# Fitting a minibinder to a NUDIX protein surface

A surface that mixes greasy side chains, charged groups and exposed backbone poses a chemical problem: a binder must cover the nonpolar parts while compensating polar groups for the water they lose. Our target, a NUDIX domain-containing protein from Actinomycetes, presents such a site.

Target sequence: MDPERTNEQTKWTIHGERVIDDTRRLKLSIASVELPDGVRFEQYVLRMPKSAIMVVLDDALENVLMMWRHRFIIDRWVWELPGGYVDPGEEPGVTAAREVEEETGWRPRTVEPLVSLQPTVGSADAETLLFLSRGAEYIGDAVDINEAERVAWVPLASVRERIAKGEIVGASSQVGLLHVLAFPPERS

The starting binder has 64 residues and three helices: MTREERRERLEEALADIRANQNNPEILARYAEFFGGKDGEKSAERFQQALQRYAQSVIERIEAL

The two are predicted to dock like this:
Amino acid sequence: MDPERTNEQTKWTIHGERVIDDTRRLKLSIASVELPDGVRFEQYVLRMPKSAIMVVLDDALENVLMMWRHRFIIDRWVWELPGGYVDPGEEPGVTAAREVEEETGWRPRTVEPLVSLQPTVGSADAETLLFLSRGAEYIGDAVDINEAERVAWVPLASVRERIAKGEIVGASSQVGLLHVLAFPPERS
Amino acid sequence: MTREERRERLEEALADIRANQNNPEILARYAEFFGGKDGEKSAERFQQALQRYAQSVIERIEAL
């Protein structure tokens, strides 16, 4: 017990977790939960692999590499940062760089930790680790029509307007972009 | 893409990987990012992963 803090009074207890399905990249379950006052109920829980996502800036640090893609669950066309799930045994920074190359045809020059988030923490364990690249090299070959309609360099200066217009909606994309706007990387 | 163009791109990739491996500021940020007792070990694992990635790029160059 932390002698300086007593966070345990309002901790919820999980008594069990019944898997509904874990065959499609994520684990959907029902948890049996007990509140601090002893009330019990069941709640859906989603457990996902960690994600690694990258804010890839051009060499001038003025534009960010993004994918224009259709997200079928919300039926919308959106700008998103490249990235993917972290495979077992792979370091998240390496995942981020590999996924950028595979999805966009650009190879990031650096891999720098940026920020992390849990986008839907009340219902899902979906930890997302965001990384930064200062620069990229075009290597061709890689744009997959199953991943994106197109890849483009989007000016950082346009990001606030694109968020306001609903063109950037994903939590990880907004967090990564807004973090860079709030704490601009300096030229080395 | 020609064989020469592919070689040049793989050599640039290798140079960037090695620059990341040898950049103490990146490694320190990596250690701080994972914080606590695991930060230095995570930076070491990242370096090791970059070394494996560099080796795979070397093998691709050699196969050209």

All structures and binding effects here are computed predictions, not measurements. Each trial changes the binder and is compared with the reference, the best design so far.

## Trial 1: Positions 20 and 46

Asparagine 20 to glutamine is paired with phenylalanine 46 to tyrosine. Asn20, in helix 1, hydrogen-bonds to the target backbone at Arg109 and Val111 and touches Thr110. Phe46, in helix 3, rests against target Val94 and Val111.

The pair comes out behind in the prediction. Both side chains grow, but without a reliable model of the complex, neither can be blamed.

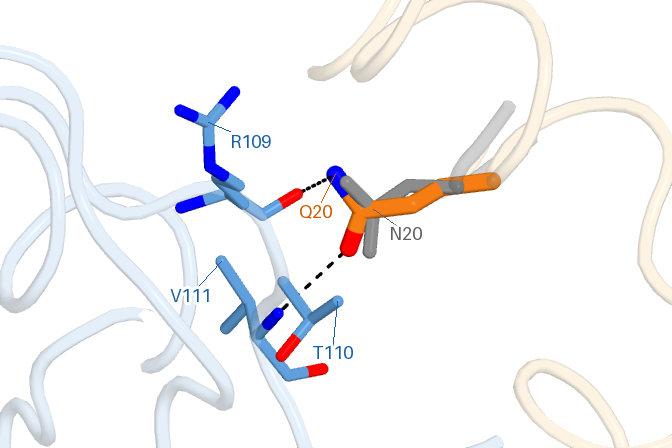
Asparagine 20 (gray) to glutamine (orange), with target Arg109, Thr110 and Val111 in blue. Only one of the repeated predictions is pictured each time, with dashes for its possible hydrogen bonds; only those that persist from model to model count as bonds in the text.

## Trial 2: Position 20

Asparagine 20 to glutamine now comes alone, lengthening the side chain that bonds to the target backbone by one carbon.

This is predicted to impair binding. The binder's placement is uncertain, though the longer amide may fit the backbone less well with this particular set of neighbours.

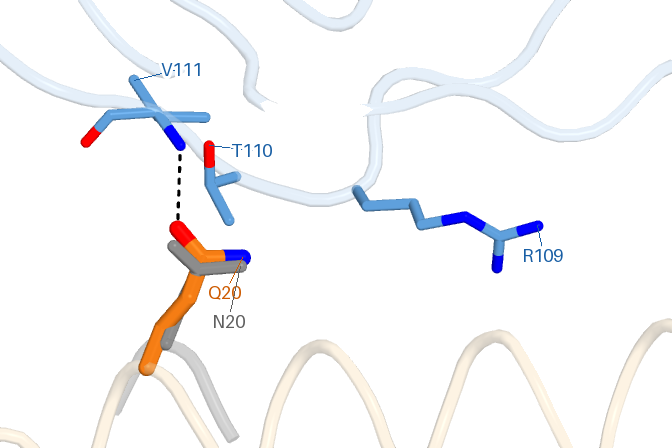
Asparagine 20 to glutamine, beside target Arg109, Thr110 and Val111.

## Trial 3: Positions 29 and 30

Helix 2 takes arginine 29 to methionine and tyrosine 30 to aspartate. Arg29 forms a salt bridge with target Glu112 and bonds to the Pro113 backbone. Tyr30 lies against target Pro113 and Phe131 and bonds to the Gly93 backbone.

The changes are predicted to diminish binding, and no dependable arrangement emerges. Putting a charge against nonpolar residues could be costly, but the two effects cannot be separated.

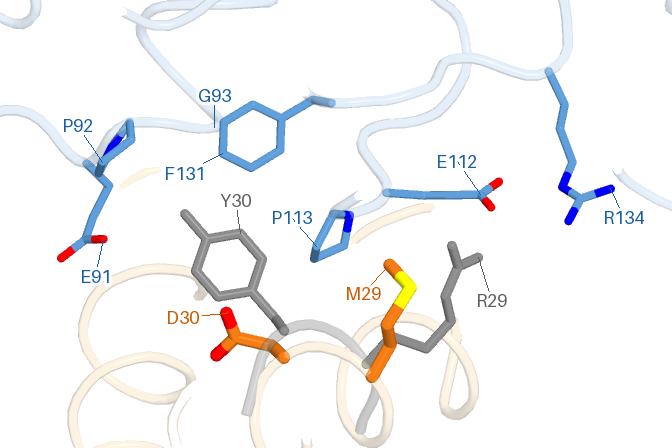
Arginine 29 to methionine and tyrosine 30 to aspartate, overlaid on the reference pose near target Gly93, Glu112, Pro113 and Phe131.

## Trial 4: Position 13

Alanine 13 to valine enlarges a helix 1 residue that touches target Arg107.

In the prediction, the variant comes out behind. Its contacts are unresolved, leaving no clear reason why valine fares worse in this setting.

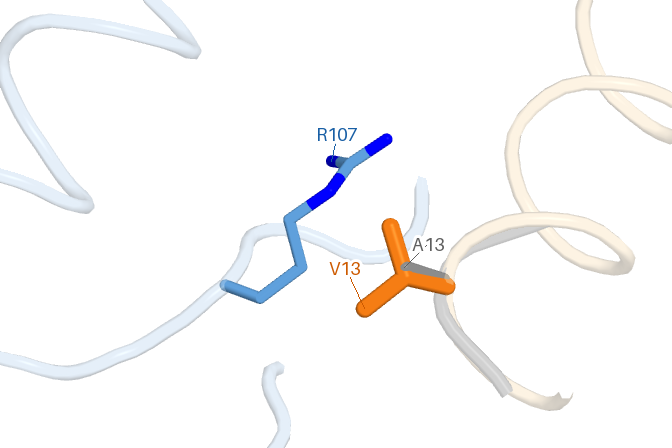
Alanine 13 to valine, next to target Arg107.

## Trial 5: Position 16

Aspartate 16 to histidine replaces a helix 1 acid that forms salt bridges with target Arg109 and Arg107, close to the like-charged Glu137.

Histidine is predicted to impair binding. Its position cannot be trusted, but a mostly neutral ring is probably a poor substitute for a carboxylate beside arginines.

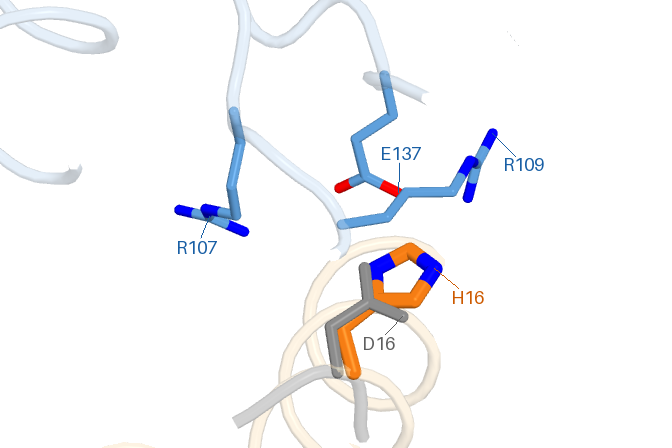
Aspartate 16 to histidine, with target Arg107, Arg109 and Glu137.

## Trial 6: Position 49

In helix 3, alanine 49 to phenylalanine puts a ring where a methyl group only grazes target Glu91 and Val94.

The design comes out behind in the prediction, with no convincing bound structure. The space may be too shallow for a ring.

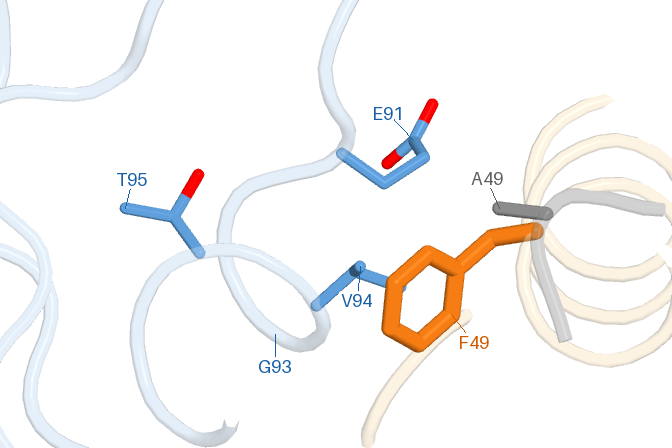
Alanine 49 to phenylalanine, overlaid on the reference pose near target Glu91 and Val94.

## Trial 7: Position 45

Arginine 45 to methionine alters a helix 3 residue that leans on target Glu91 and pairs with its charge.

The change is predicted to diminish binding. New contacts cannot be assigned, but methionine is uncharged, so the missing salt bridge is the likely cost.

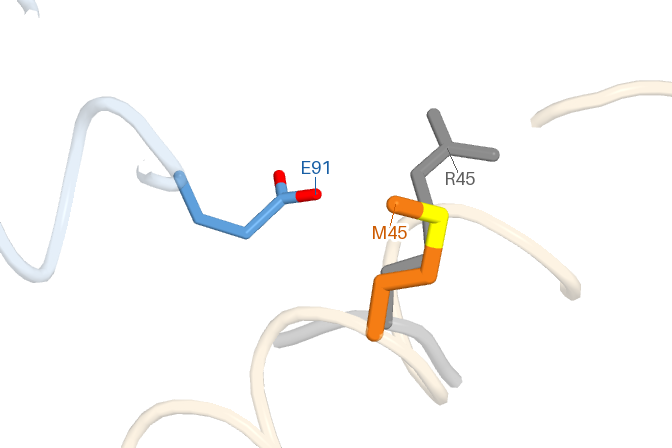
Arginine 45 to methionine, beside target Glu91.

## Trial 8: Position 53

Tyrosine 53 to leucine, also in helix 3, replaces a side chain that hydrogen-bonds to target Glu101.

Leucine is predicted to improve binding and joins the reference. It makes no persistent target contact in this model, so contacts do not explain the gain. Leucine's strong preference for helices may help.

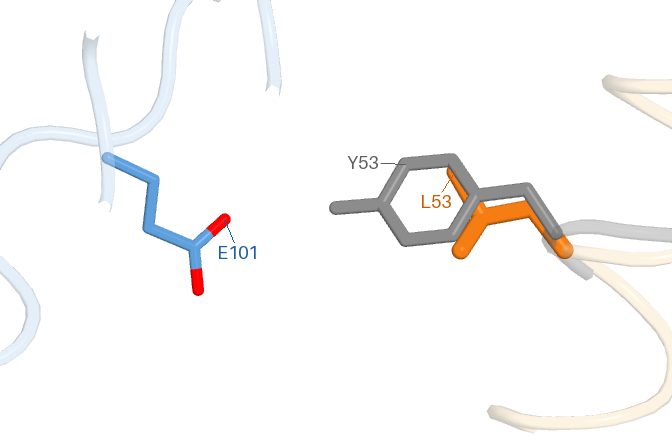
Tyrosine 53 to leucine, with target Glu101.

## Trial 9: Position 41

Lysine 41 to tyrosine changes a loop residue that has no lasting contact with the target.

This variant comes out far behind in the prediction and has no well-defined placement. Perhaps the interface, as it stands, cannot accommodate the ring.

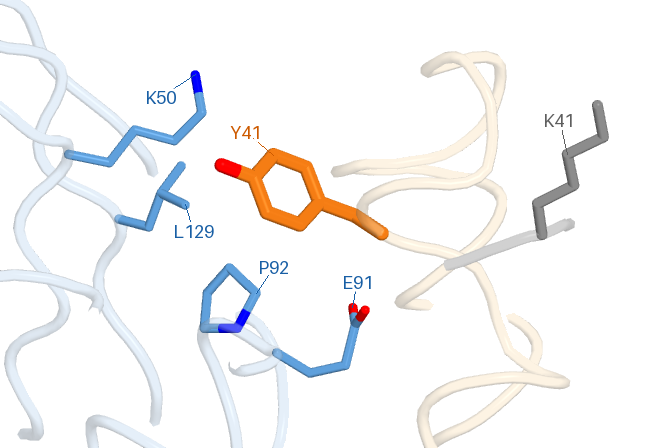
Lysine 41 to tyrosine, overlaid on the reference pose near target Lys50, Glu91, Pro92 and Leu129.

## Trial 10: Positions 20, 33, 46 and 56

The changes are asparagine 20 to glutamate, phenylalanine 33 to isoleucine, phenylalanine 46 to tyrosine and serine 56 to aspartate. Asn20 bonds to the target backbone, and Phe33, in helix 2, covers target Pro113, Val115, Ser116 and Leu129. Phe46 meets target Gly93, Val94 and Val111, while Ser56, in helix 3, has no regular partner.

Together they are predicted to impair binding severely. With no trustworthy structure, the cause stays open.

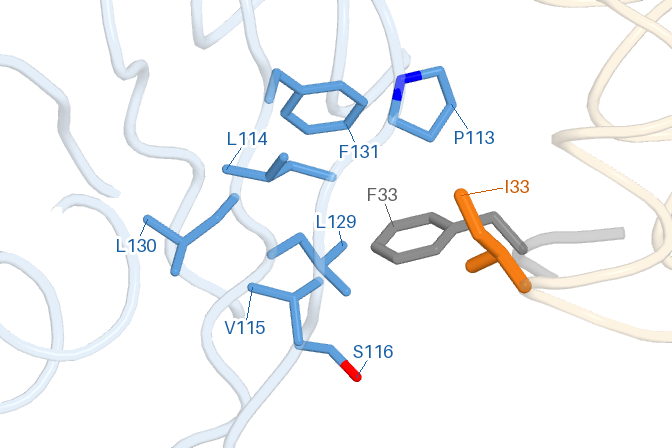
Phenylalanine 33 to isoleucine, overlaid on the reference pose near target Pro113, Val115, Ser116 and Leu129.

## Trial 11: Position 16

Aspartate 16 to isoleucine swaps the partner of target Arg107 and Arg109 for a branched hydrocarbon.

The swap is predicted to diminish binding sharply. The geometry is uncertain, but as with histidine, losing the negative charge is a plausible reason.

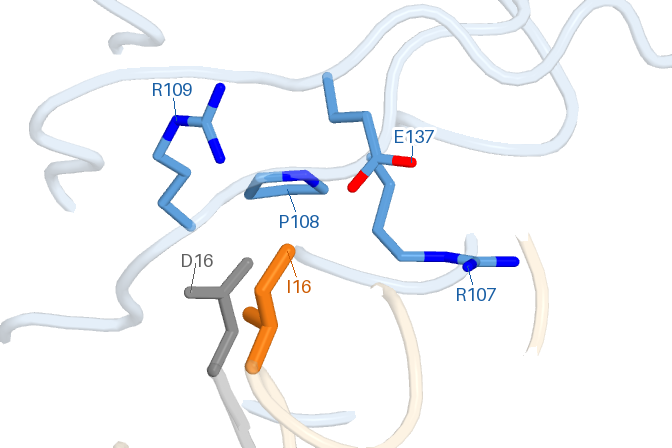
Aspartate 16 to isoleucine, among target Arg107, Arg109 and Glu137.

## Trial 12: Positions 33 and 41

Phenylalanine 33 to valine accompanies lysine 41 to tyrosine. Phe33 covers the target patch around Pro113 and Leu129, while Lys41 has no consistent partner.

The pair comes out far ahead in the prediction, and both changes enter the reference. Val33 touches target Pro113 and Val115. Tyr41 settles against target Lys50, Pro92, Glu127 and Leu129, hydrogen-bonding to Glu127. Elsewhere, binder Tyr30 gains a hydrogen bond to target Glu91, binder Phe34 reaches target Pro113, and binder Arg29 loses its salt bridge.

Since Tyr41 alone fares badly, shrinking residue 33 may make room for it near target Leu129. Valine's effect on its own is untested.

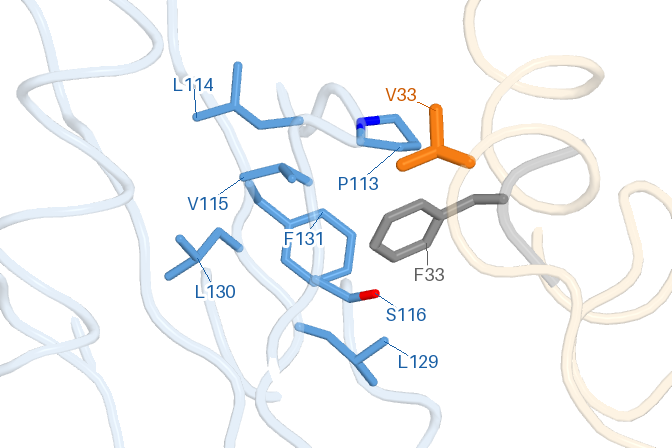
Phenylalanine 33 to valine, facing target Pro113, Val115, Ser116 and Leu129.

## Trial 13: Positions 26 and 49

Isoleucine 26 to asparagine comes with alanine 49 to tryptophan. Ile26, in helix 2, touches target Glu112, and Ala49 sits against target Glu91.

The combination is predicted to impair binding greatly and yields no reliable complex. Crowding at 49 would fit the phenylalanine result, although Asn26 may contribute.

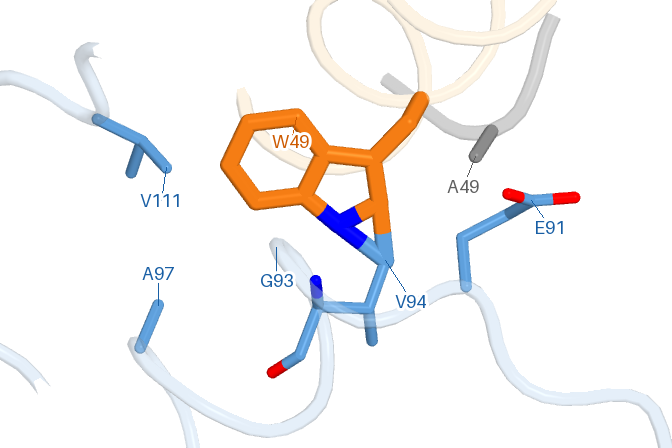
Alanine 49 to tryptophan, near target Glu91, Val94, Ala97 and Val111.

## Trial 14: Positions 9, 16, 29 and 41

This trial combines arginine 9 to lysine, aspartate 16 to glutamine, arginine 29 to valine and tyrosine 41 to asparagine. Arg9, in helix 1, bonds to the target's Ile139 backbone and Asp141. Asp16 pairs with the target arginines, Arg29 touches target Pro113, and Tyr41 occupies the patch around target Glu127.

The variant comes out far behind in the prediction, its placement unresolved. Losing the Asp16 charge and the Tyr41 ring may both matter, but neither is isolated.

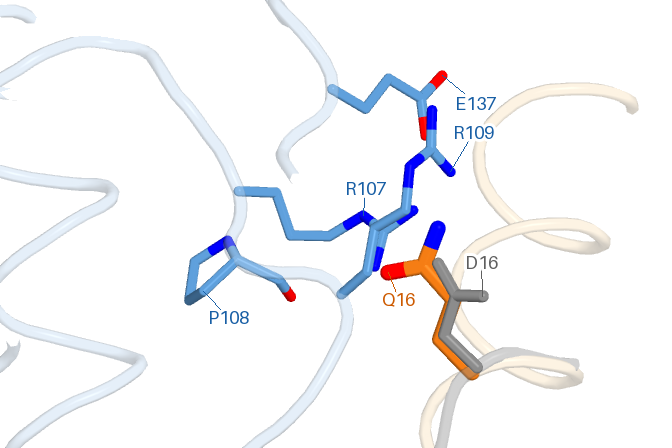
Aspartate 16 to glutamine, overlaid on the reference pose near target Arg107, Arg109 and Glu137.

## Trial 15: Positions 12, 13, 20 and 55

Helix 1 takes glutamate 12 to glutamine, alanine 13 to valine and asparagine 20 to glutamine, while helix 3 takes glutamine 55 to aspartate. Glu12 pairs with target Arg109 but lies near the like-charged Glu137. Ala13 touches target Arg107, Asn20 bonds to the target backbone, and Gln55 has no stable contact.

The set is predicted to boost binding and becomes the reference. Gln12 only brushes target Arg109 and Glu137, and Val13 meets target Arg107 and Glu137. Gln20 keeps the contacts with target Thr110 and Val111, and Asp55 stays unengaged. Binder Arg6 takes over from Arg9 at the target's Ile139 backbone, while binder Asp16 lets go of target Arg107.

Val13 and Gln20 each lost alone in the starting design, so context evidently matters. Reduced repulsion from target Glu137 may help, but no single change earns the credit.

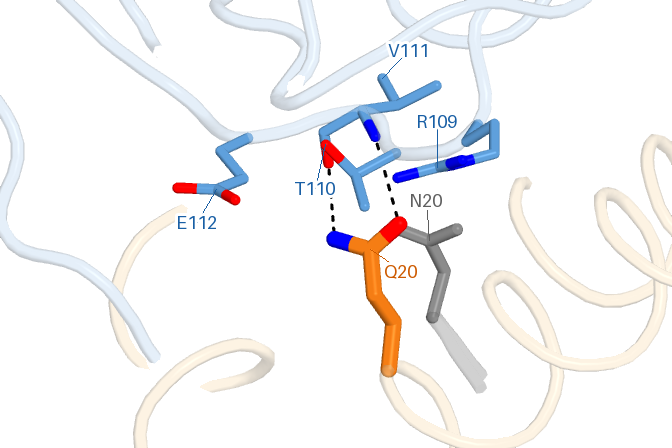
Asparagine 20 to glutamine, alongside target Arg109, Thr110, Val111 and Glu112.

## Trial 16: Position 46

Phenylalanine 46 to tyrosine adds a hydroxyl to a ring now resting on target Val111 and Pro113.

The addition is predicted to diminish binding. Tyr46 still touches target Pro113 and hydrogen-bonds to the Val111 backbone, but binder Tyr30 loses its bond to target Glu91. The new bond may not repay that loss and the cost of stripping water from the hydroxyl.

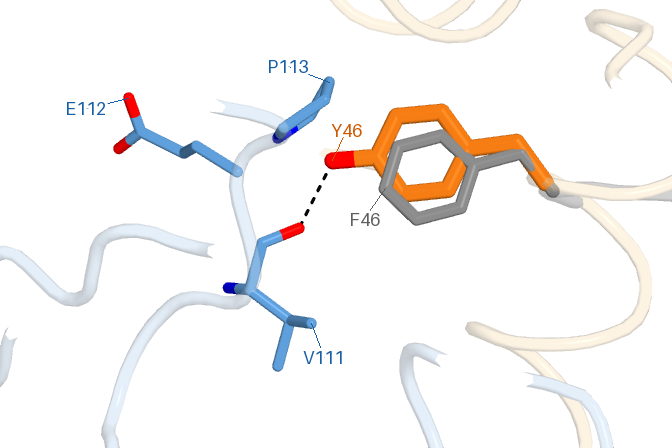
Phenylalanine 46 to tyrosine, with target Val111, Glu112 and Pro113.

## What this target wants

The best design is that of trial 15, which comes out far ahead of the start in the prediction and has a confidently modelled interface. It carries Gln12, Val13, Gln20, Val33, Tyr41, Leu53 and Asp55.

Final sequence: MTREERRERLEQVLADIRAQQNNPEILARYAEVFGGKDGEYSAERFQQALQRLADSVIERIEAL

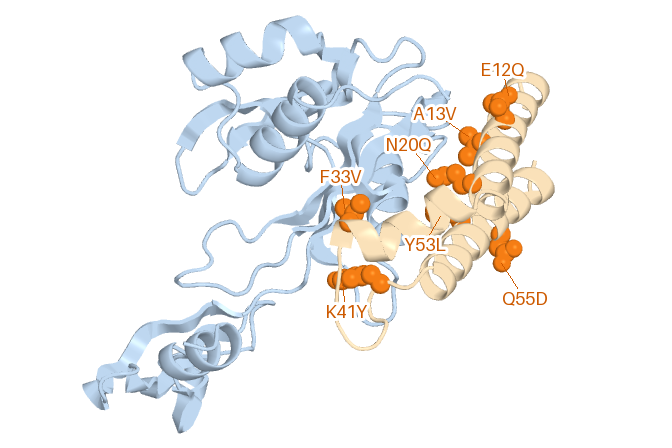
The final complex, with the target pale blue, the binder pale orange and side chains that differ from the start as orange spheres.

The predictions favor a largely nonpolar centre, with binder Tyr30, Val33, Phe34 and Phe46 gathered around target Pro113. In the final model, Leu53 extends this onto target Val94, Ala97 and Val111. Tyrosine at 41, bonding to target Lys50 and Glu127, is favored together with the small valine at 33.

Around that centre, they favor complementary polar groups: aspartate at 16 for target Arg109, arginine at 45 for target Glu91, and an amide at 20 for the target's Val111 backbone.

They argue against removing the charge at 16 or 45, placing a large ring at 49, adding a hydroxyl at 46, or introducing Tyr41 while Phe33 remains.